Substitutions in an antibody Fv modelled against a Bacillaceae glutaredoxin

The site on this glutaredoxin posed a mixed chemical problem. Long, positively charged side chains lay among hydrophobic ones and glycine-containing loops, so a binder had to cover nonpolar surface while still providing partners for charges and backbone groups. All structures and binding outcomes described here were computed, not measured.

Target sequence: MKPVSEIIIYTNEQCGFCKQQLDWMRKNGIHYTIKDVKNNEEHRSELIKFGARGTPFTIIKTGSEEHKVLGFNKAKLEKLLL

Starting Fv, heavy and light variable domains: VH: EVQLQESGPSLVKPSQTLSLTCSVTGDSITSNDWSWIRKFPGNKLEYMGYIEYDGDAYYHPSLKSRISITRDTSKNQYYLQLNSVTTEDTATYYCARDTYEYWGQGTSVTVSS VL: DIVLTQSPATLSVTPGDSVSLSCRASQSVLLFFHWYQQKSHESPRLLIKYASILASGIPSRFSGSGSGTDFTLSINSVETEDFGMYFCQQIFFYTTTFGGGTKLEIK

The two are predicted to dock like this:
């Protein structure tokens, strides 16, 4: 399995699941980039191009592969990141 | 161009299982998320659930006990199975790509004795 | 579930009129909100995605506005092909719901 090269999390500050996911990632020492979608039009445009249905929305890049995780799906994040 | 087409029975008896197929051309079902939606008499639309590009399925809570969405990637098809149907399941059933720009033509299903 | 309430239930207009259709959500759906047209015996047609983005192939006389709980679909100078049903949809998180529809009909 190729190593994870980038983790991007599209977030909204009013989102309780976003907070839960970020707390979980910090606890597990996972390095990531936050993209706020409430106040940033460019980040909203990116999210829309992915066809995402809400936040948190996580993009995990491994080499040339790209994995999409909708919501705080702990089991899927553990599978991809741990 | 992406095309979706529903197929299956037009008449199902109460307590039986409704099984529908969505055939997809012009896109791979492993590249997107795919939904089932139904329209009741009286023009009420209900989202039933979807299957993700990686094969995980998610369902509306009101249907969770009797719905299954599966796929066959070799046939580029995904499926709806709805168990224990009643006359209240009479509707037009649509498959759609979760970007919502592509819908099937819809298939009318009547649940009747 | 998030309830979407569309108003009015029916609009009777003459071609050339401009109209606005309303959809209100029972709680915020942020920008995760779509508009559809459905003509008799046809599948839904996506008009506006993410509250305000015109879908591919949709005429510019259609526009959408709003965020959170209040959303509007506007049609500038209605054409004869525009008559039919209009539905709103929220796609917030896993559970999506649709509004009850607004019928746009010729006066």
């Amino acid at each position: 399995m190729k190593p994870v090269s980038e983790i991007i999390i599209y977030t909204n500050e009013q989102c309780g699941f976003c907070k839960q996911q970020l707390d979980w990632m910090r606890k597990n020492g996972i390095h990531y980039t936050i993209k706020d979608v409430k106040n940033n039009e460019e980040h909203r445009s990116e999210l829309i191009k992915f066809g995402a249905r809400g936040t948190p929305f996580t993009i995990i890049k491994t080499g040339s592969e790209e994995h999409k995780v909708l919501g705080f799906n702990k089991a899927k994040l553990e599978k991809l990141l741990l | 161009e992406v095309q979706l087409q529903e197929s299956g029975p037009s008449l199902v008896k109460p307590s039986q299982t409704l099984s529908l197929t969505c055939s997809v051309t012009g896109d791979s079902i492993t590249s997107n998320d795919w939904s089932w939606i139904r329209k009741f008499p009286g023009n009420k639309l209900e989202y039933m659930g979807y299957i993700e590009y990686d094969g995980d399925a998610y369902y509306h809570p009101s249907l969770k006990s009797r719905i299954s969405i599966t796929r066959d990637t070799s046939k580029n098809q995904y499926y709806l199975q709805l168990n224990s149907v009643t006359t209240e399941d009479t509707a037009t059933y649509y498959c759609a790509r979760d970007t919502y720009e592509y819908w099937g033509q819809g298939t009318s299903v009547t649940v009747s004795s | 579930d998030i309830v979407l309430t569309q108003s009015p239930a029916t609009l009777s207009v003459t071609p050339g009129d401009s109209v606005s259709l309303s959809c209100r959500a029972s709680q915020s759906v942020l920008l995760f909100f779509h508009w559809y047209q459905q003509k008799s015996h046809e599948s839904p047609r996506l008009l506006i995605k993410y509250a305000s983005i015109l879908a591919s192939g949709i005429p510019s006389r259609f526009s959408g506005s709003g965020s959170g709980t209040d959303f509007t679909l506007s049609i500038n100078s209605v054409e004869t092909e525009d008559f039919g049903m209009y539905f709103c949809q929220q796609i917030f998180f896993y559970t999506t719901t649709f509004g009850g529809g607004t019928k746009l009909e010729i006066k």

Numbering runs sequentially along each chain and follows no antibody scheme. Binder residues are marked heavy or light, and unmarked residues belong to the target. Each trial was built on and compared with the reference, meaning the best design up to that point.

In the starting model, the light chain lay against the helix residues F17, R44, L47 and I48 and the strand residue L70. Heavy CDR-H2 reached K68, N73 and K76, and both chains converged on the loop residue R53.

Trial 1. Per the model, binding after light L31H moved sharply downward. The CDR-L1 leucine had packed against R44, whereas the histidine variant could not be placed reliably on the target. A polar ring may have been a poor replacement for a nonpolar contact, but there was no dependable structure in which to check this. The starting design remained the reference.

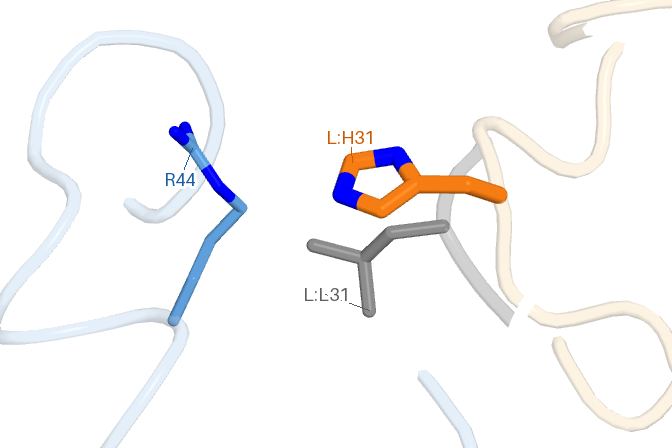
Light L31H beside target R44, with the old side chain in gray, the new one in orange and target residues in blue. The close-ups each come from a single predicted structure, whose polar contacts are dashed; the text goes by what most predictions agree on, which may be fewer bonds.

Trial 2. Light F93Y greatly weakened predicted binding and was dropped. The CDR-L3 phenylalanine had rested on F17 and G71 while its backbone hydrogen-bonded to that of R53. With tyrosine, no trustworthy binding mode emerged. Since the only addition was a hydroxyl, the spot may have lacked either room or a polar partner at the tip of the ring.

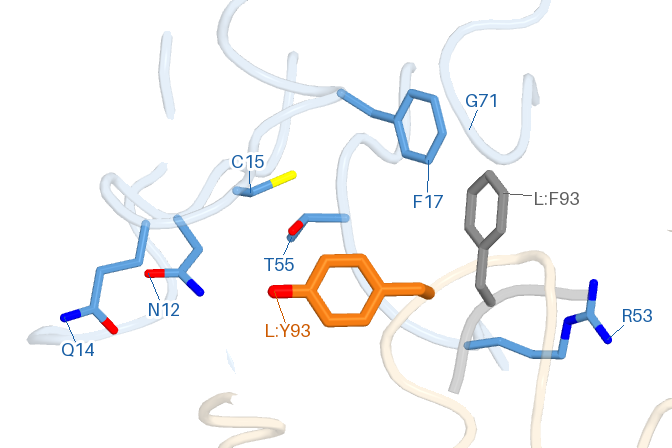
Light F93Y among target N12, Q14, C15, F17, R53, T55 and G71.

Trial 3. The modelled change was heavy E52Y + light F93Q, and it appeared to impair binding severely. It removed the CDR-H2 glutamate's salt bridge to K76 and put a polar amide where the phenylalanine had met F17 and G71. The resulting complex was too uncertain to show new contacts or to divide the blame, and neither substitution was kept.

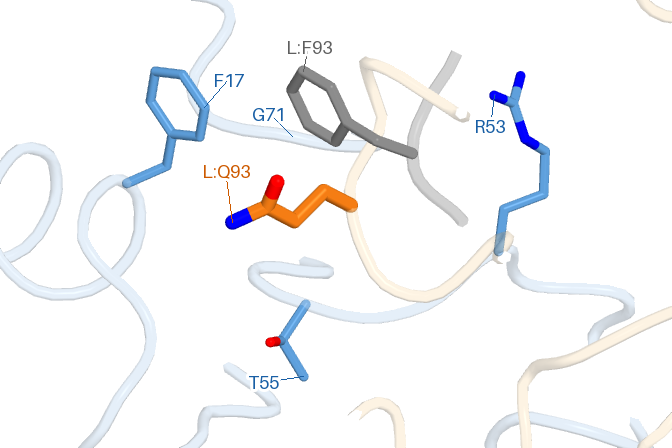
Light F93Q with target F17, R53, T55 and G71.

Trial 4. The predicted interaction between the target and the light L30E variant benefited, making it the new reference. This CDR-L1 position only grazed N12, whether as leucine or glutamate, so its own contacts did not explain the gain. Elsewhere, the backbones of light I91 and light F93 acquired hydrogen bonds to R53, which suggested an indirect effect on how CDR-L3 was seated.

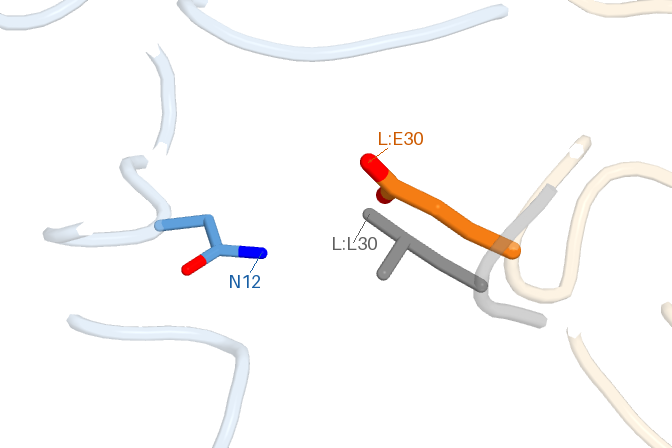
Light L30E near target N12.

Trial 5. The model suggested that light Y94K + light T96Y strongly hindered recognition of the target. In CDR-L3, the tyrosine had packed on L70 and hydrogen-bonded to its backbone, while the threonine had just brushed R53. The variant had no credible docked structure. A lysine near an already basic surface, or a bulky ring crowding R53, could have been responsible. The reference stood.

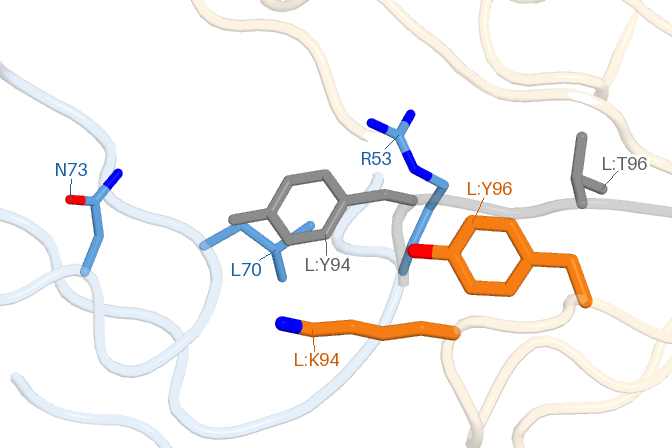
Light Y94K + light T96Y with target R53, L70 and N73.

Trial 6. Introducing light L31F + light Y94H gave tighter predicted binding, and both were carried forward. Where the leucine had reached only R44, the phenylalanine spread across R44, L47 and I48. The histidine gave up the tyrosine's hydrogen bond and packing at L70, retaining only glancing contact with L70 and R53. Meanwhile, R53 gained a hydrogen bond from heavy Y100 and lost the one from the light I91 backbone. Broader nonpolar coverage of the helix was a plausible explanation, consistent with the poor showing of histidine at light 31, although neither substitution was tested alone.

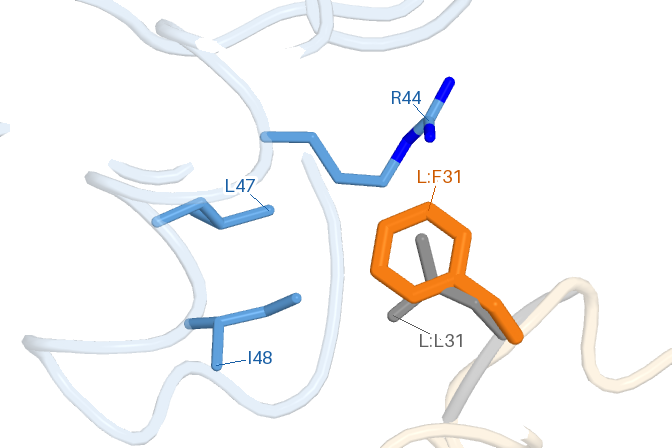
Light L31F against target R44, L47 and I48.

Trial 7. Modelled binding moved upward after light F92L + light T96S, and this variant became the reference. Light 92 stayed at the fringe of R53 and G54. The threonine, which by then hydrogen-bonded to R53, gave way to a serine with no lasting target contact, and heavy Y100 also lost a hydrogen bond to R53. These losses did not account for an improvement. Smaller side chains might have let CDR-L3 settle more comfortably.

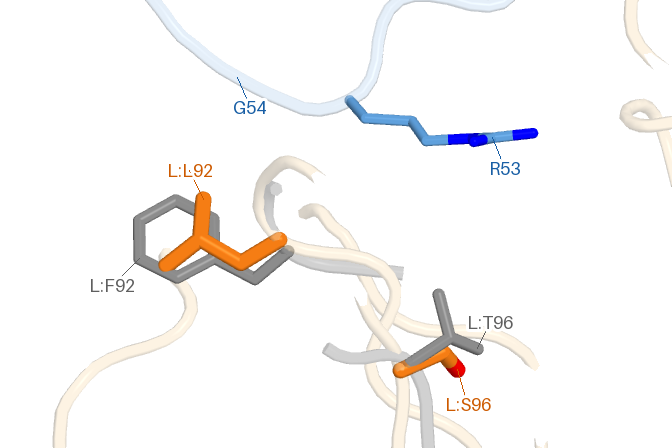
Light F92L + light T96S near target R53 and G54.

Trial 8. Light Y50P weakened predicted binding and was not retained. The CDR-L2 tyrosine had both packed on I48 and hydrogen-bonded to the backbone of A52. Proline preserved the packing but had no hydroxyl to offer. The missing bond was a likely cost, though proline could also have constrained the loop.

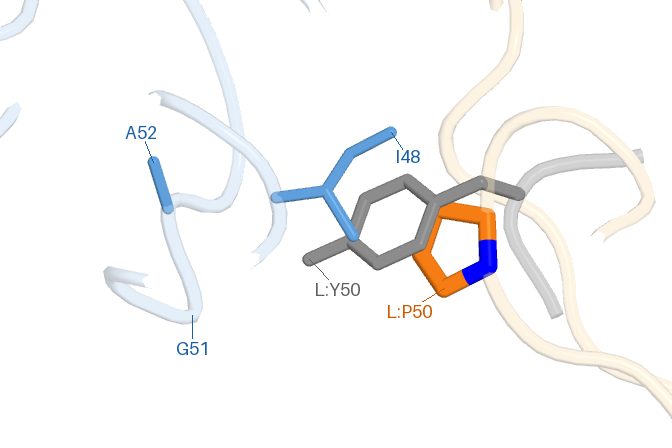
Light Y50P with target I48, G51 and A52.

Trial 9. Heavy S31R + light F93G appeared in the model to leave binding essentially unaffected, so the reference did not change. The CDR-H1 arginine just reached K68, where serine had made no steady contact. Glycine lost the ring's packing on F17, G54, T55 and L70, yet kept the backbone-to-backbone hydrogen bond with R53 and showed a further backbone bond to that residue. Main-chain bonding may therefore have mattered more here than the ring. The earlier tyrosine and glutamine variants, made in a different background, perhaps suffered more from the polar groups they introduced than from what they removed.

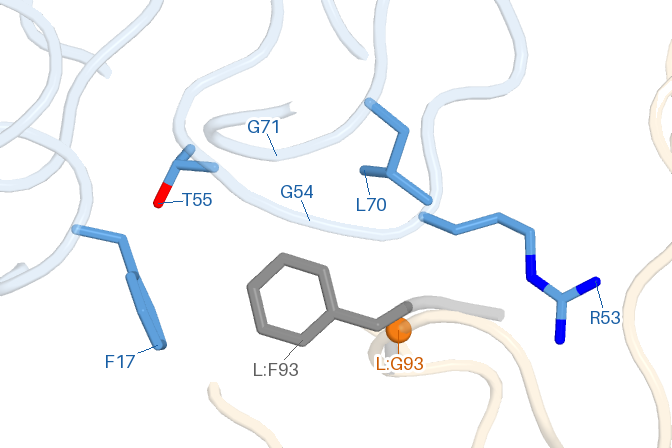
Light F93G with target F17, R53, G54, T55, L70 and G71.

Trial 10. The computed interaction between the target and the light F32P variant suffered badly. The CDR-L1 phenylalanine had spanned L47, A52, R53 and G54, bridging the helix and the following loop, but proline touched only R53. A regained hydrogen bond from heavy Y100 to R53 did not compensate. Lost coverage, possibly with a distorted CDR-L1 backbone, was the probable cause, and the phenylalanine stayed.

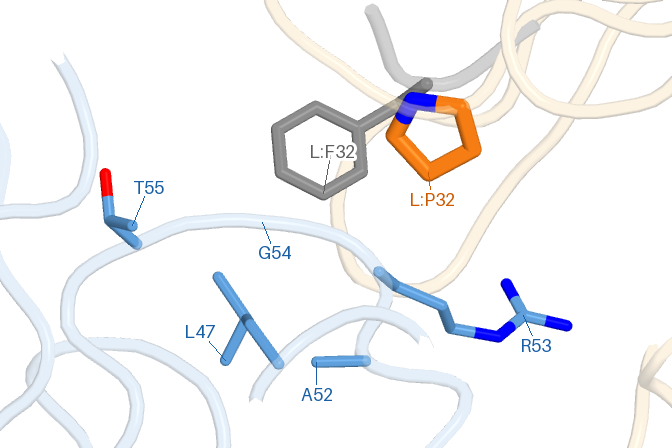
Light F32P with target L47, A52, R53, G54 and T55.

Trial 11. The model suggested that heavy D98W + light I53W hindered recognition, and the pair was discarded. The CDR-H3 aspartate, salt-bridged to R53 in the starting design, was by now only marginally in contact with it. Its replacement packed on G51 and R53 and hydrogen-bonded to the G51 backbone. The light-chain tryptophan packed on I48 as isoleucine had, and light Y50 gained contact with G51. The added contacts did not explain the decline, which may have reflected crowding or the removal of a negative charge near R53.

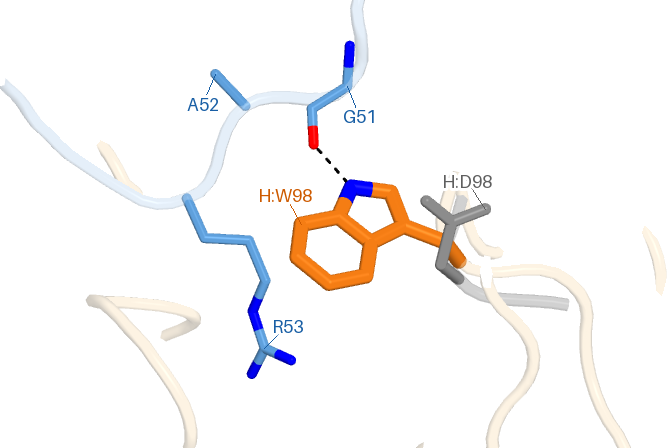
Heavy D98W with target G51, A52 and R53.

Trial 12. With heavy D33S + light Y50F, the prediction was looser binding, and neither was adopted. Heavy 33 made no persistent target contact in either form. The phenylalanine still packed on I48 but lacked the hydrogen bond to the A52 backbone. As in trial 8, this pointed to the tyrosine hydroxyl, although an indirect effect of losing the aspartate could not be excluded.

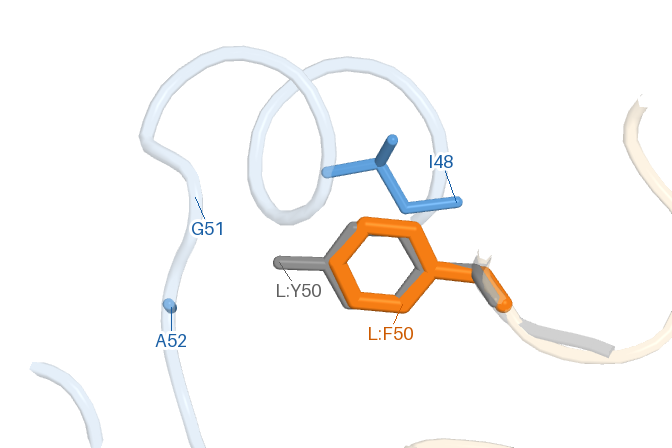
Light Y50F with target I48, G51 and A52.

Trial 13. Per the model, heavy S31R alone moved binding neither up nor down to any clear degree, and the serine was retained. The arginine again made only fleeting contact with K68, as suited a position at the edge of the interface. This made it less likely that the arginine had concealed a large penalty from light F93G in trial 9.

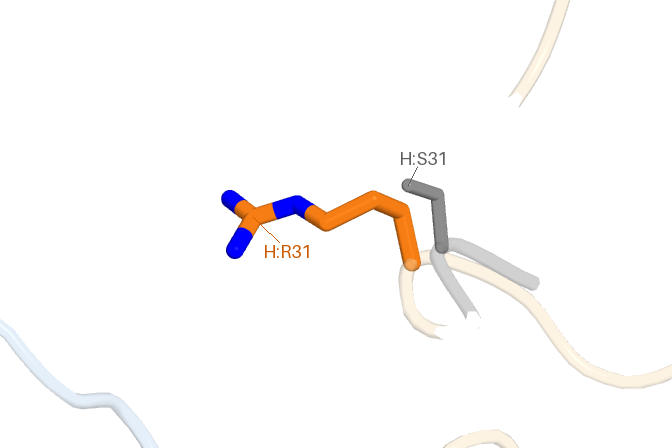
Heavy S31R, with no target residue close enough to be drawn.

Trial 14. Heavy D98N + light Y50I markedly weakened predicted binding, leaving the reference in place. The asparagine formed a hydrogen bond to R53, as did heavy Y100, and light K49 came to rest on I48. However, the isoleucine kept only the I48 packing, without the bond to A52, and light F31 slipped off L47. Every replacement of light Y50 had thus lost the same hydrogen bond and fared worse. The larger drop here might also have involved the shifted helix contacts or the neutralized aspartate.

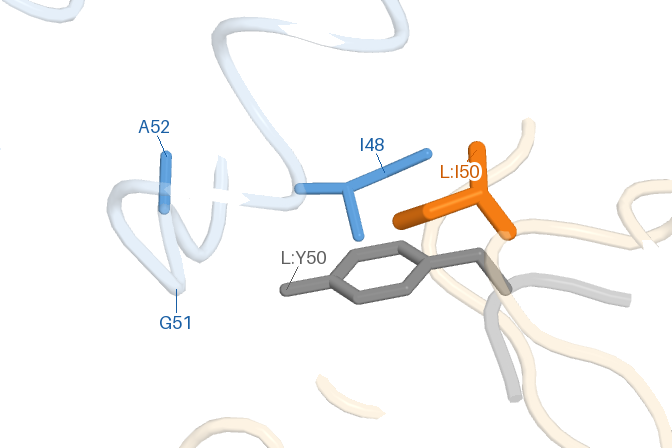
Light Y50I with target I48, G51 and A52.

Trial 15. The modelled substitutions were heavy E52Y + light H94R, and they appeared to leave binding about the same. The tyrosine traded the K76 salt bridge for a hydrogen bond to the K68 backbone. The arginine packed on L70, as the histidine had come to do, and added a hydrogen bond to its backbone. Gains and losses may have cancelled, and neither substitution was kept. The tolerance of heavy E52Y here cast suspicion on light F93Q in trial 3, while that of arginine argued against positive charge alone explaining trial 5.

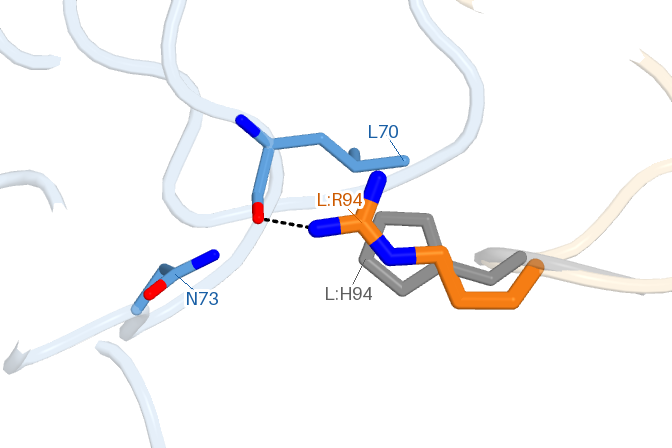
Light H94R with target L70 and N73.

The best design overall was the reference from trial 7, carrying light L30E + L31F + F92L + Y94H + T96S with an unchanged heavy chain. Its predicted binding was far better than that of the start, and its interface was modelled with confidence.

Final Fv sequence: VH: EVQLQESGPSLVKPSQTLSLTCSVTGDSITSNDWSWIRKFPGNKLEYMGYIEYDGDAYYHPSLKSRISITRDTSKNQYYLQLNSVTTEDTATYYCARDTYEYWGQGTSVTVSS VL: DIVLTQSPATLSVTPGDSVSLSCRASQSVEFFFHWYQQKSHESPRLLIKYASILASGIPSRFSGSGSGTDFTLSINSVETEDFGMYFCQQILFHTSTFGGGTKLEIK

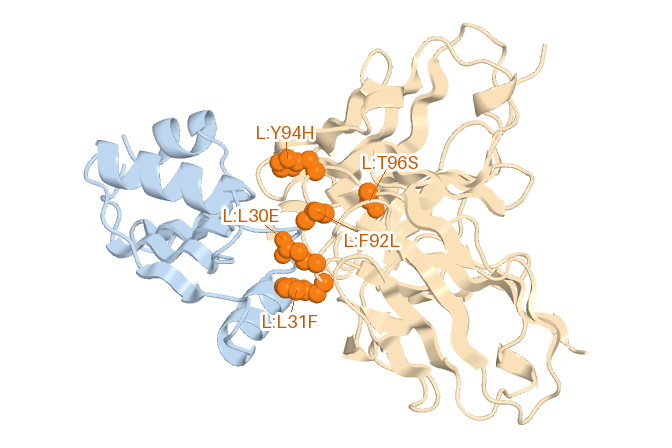
The whole final complex, with the target in pale blue, the binder in pale orange and side chains differing from the start as orange spheres.

The predictions favored broad nonpolar cover from R44, L47 and I48 through to G54, supplied by phenylalanines at light 31 and 32, with light I53 also on I48. Light 50 was best as tyrosine, which could both pack on I48 and bond to the A52 backbone. Around R53, the final design had heavy Y50 packing and a main-chain hydrogen bond from light 93, where phenylalanine or glycine was tolerated. Light 94 accepted histidine or arginine against L70. Heavy Y53 held K68, and acidic side chains at heavy 52, 54 and 56 paired with K76, although the glutamate seemed replaceable. Glutamate at light 30 and the smaller pair at light 92 and 96 were favored for reasons the contacts left unclear.

The predictions argued against histidine at light 31, proline at light 32, polar-tipped side chains at light 93 and loss of the light Y50 hydroxyl. Paired substitutions that placed bulky rings at light 96, or at heavy 98 and light 53, also did poorly, and extra contacts with R53 were no guarantee of better modelled binding.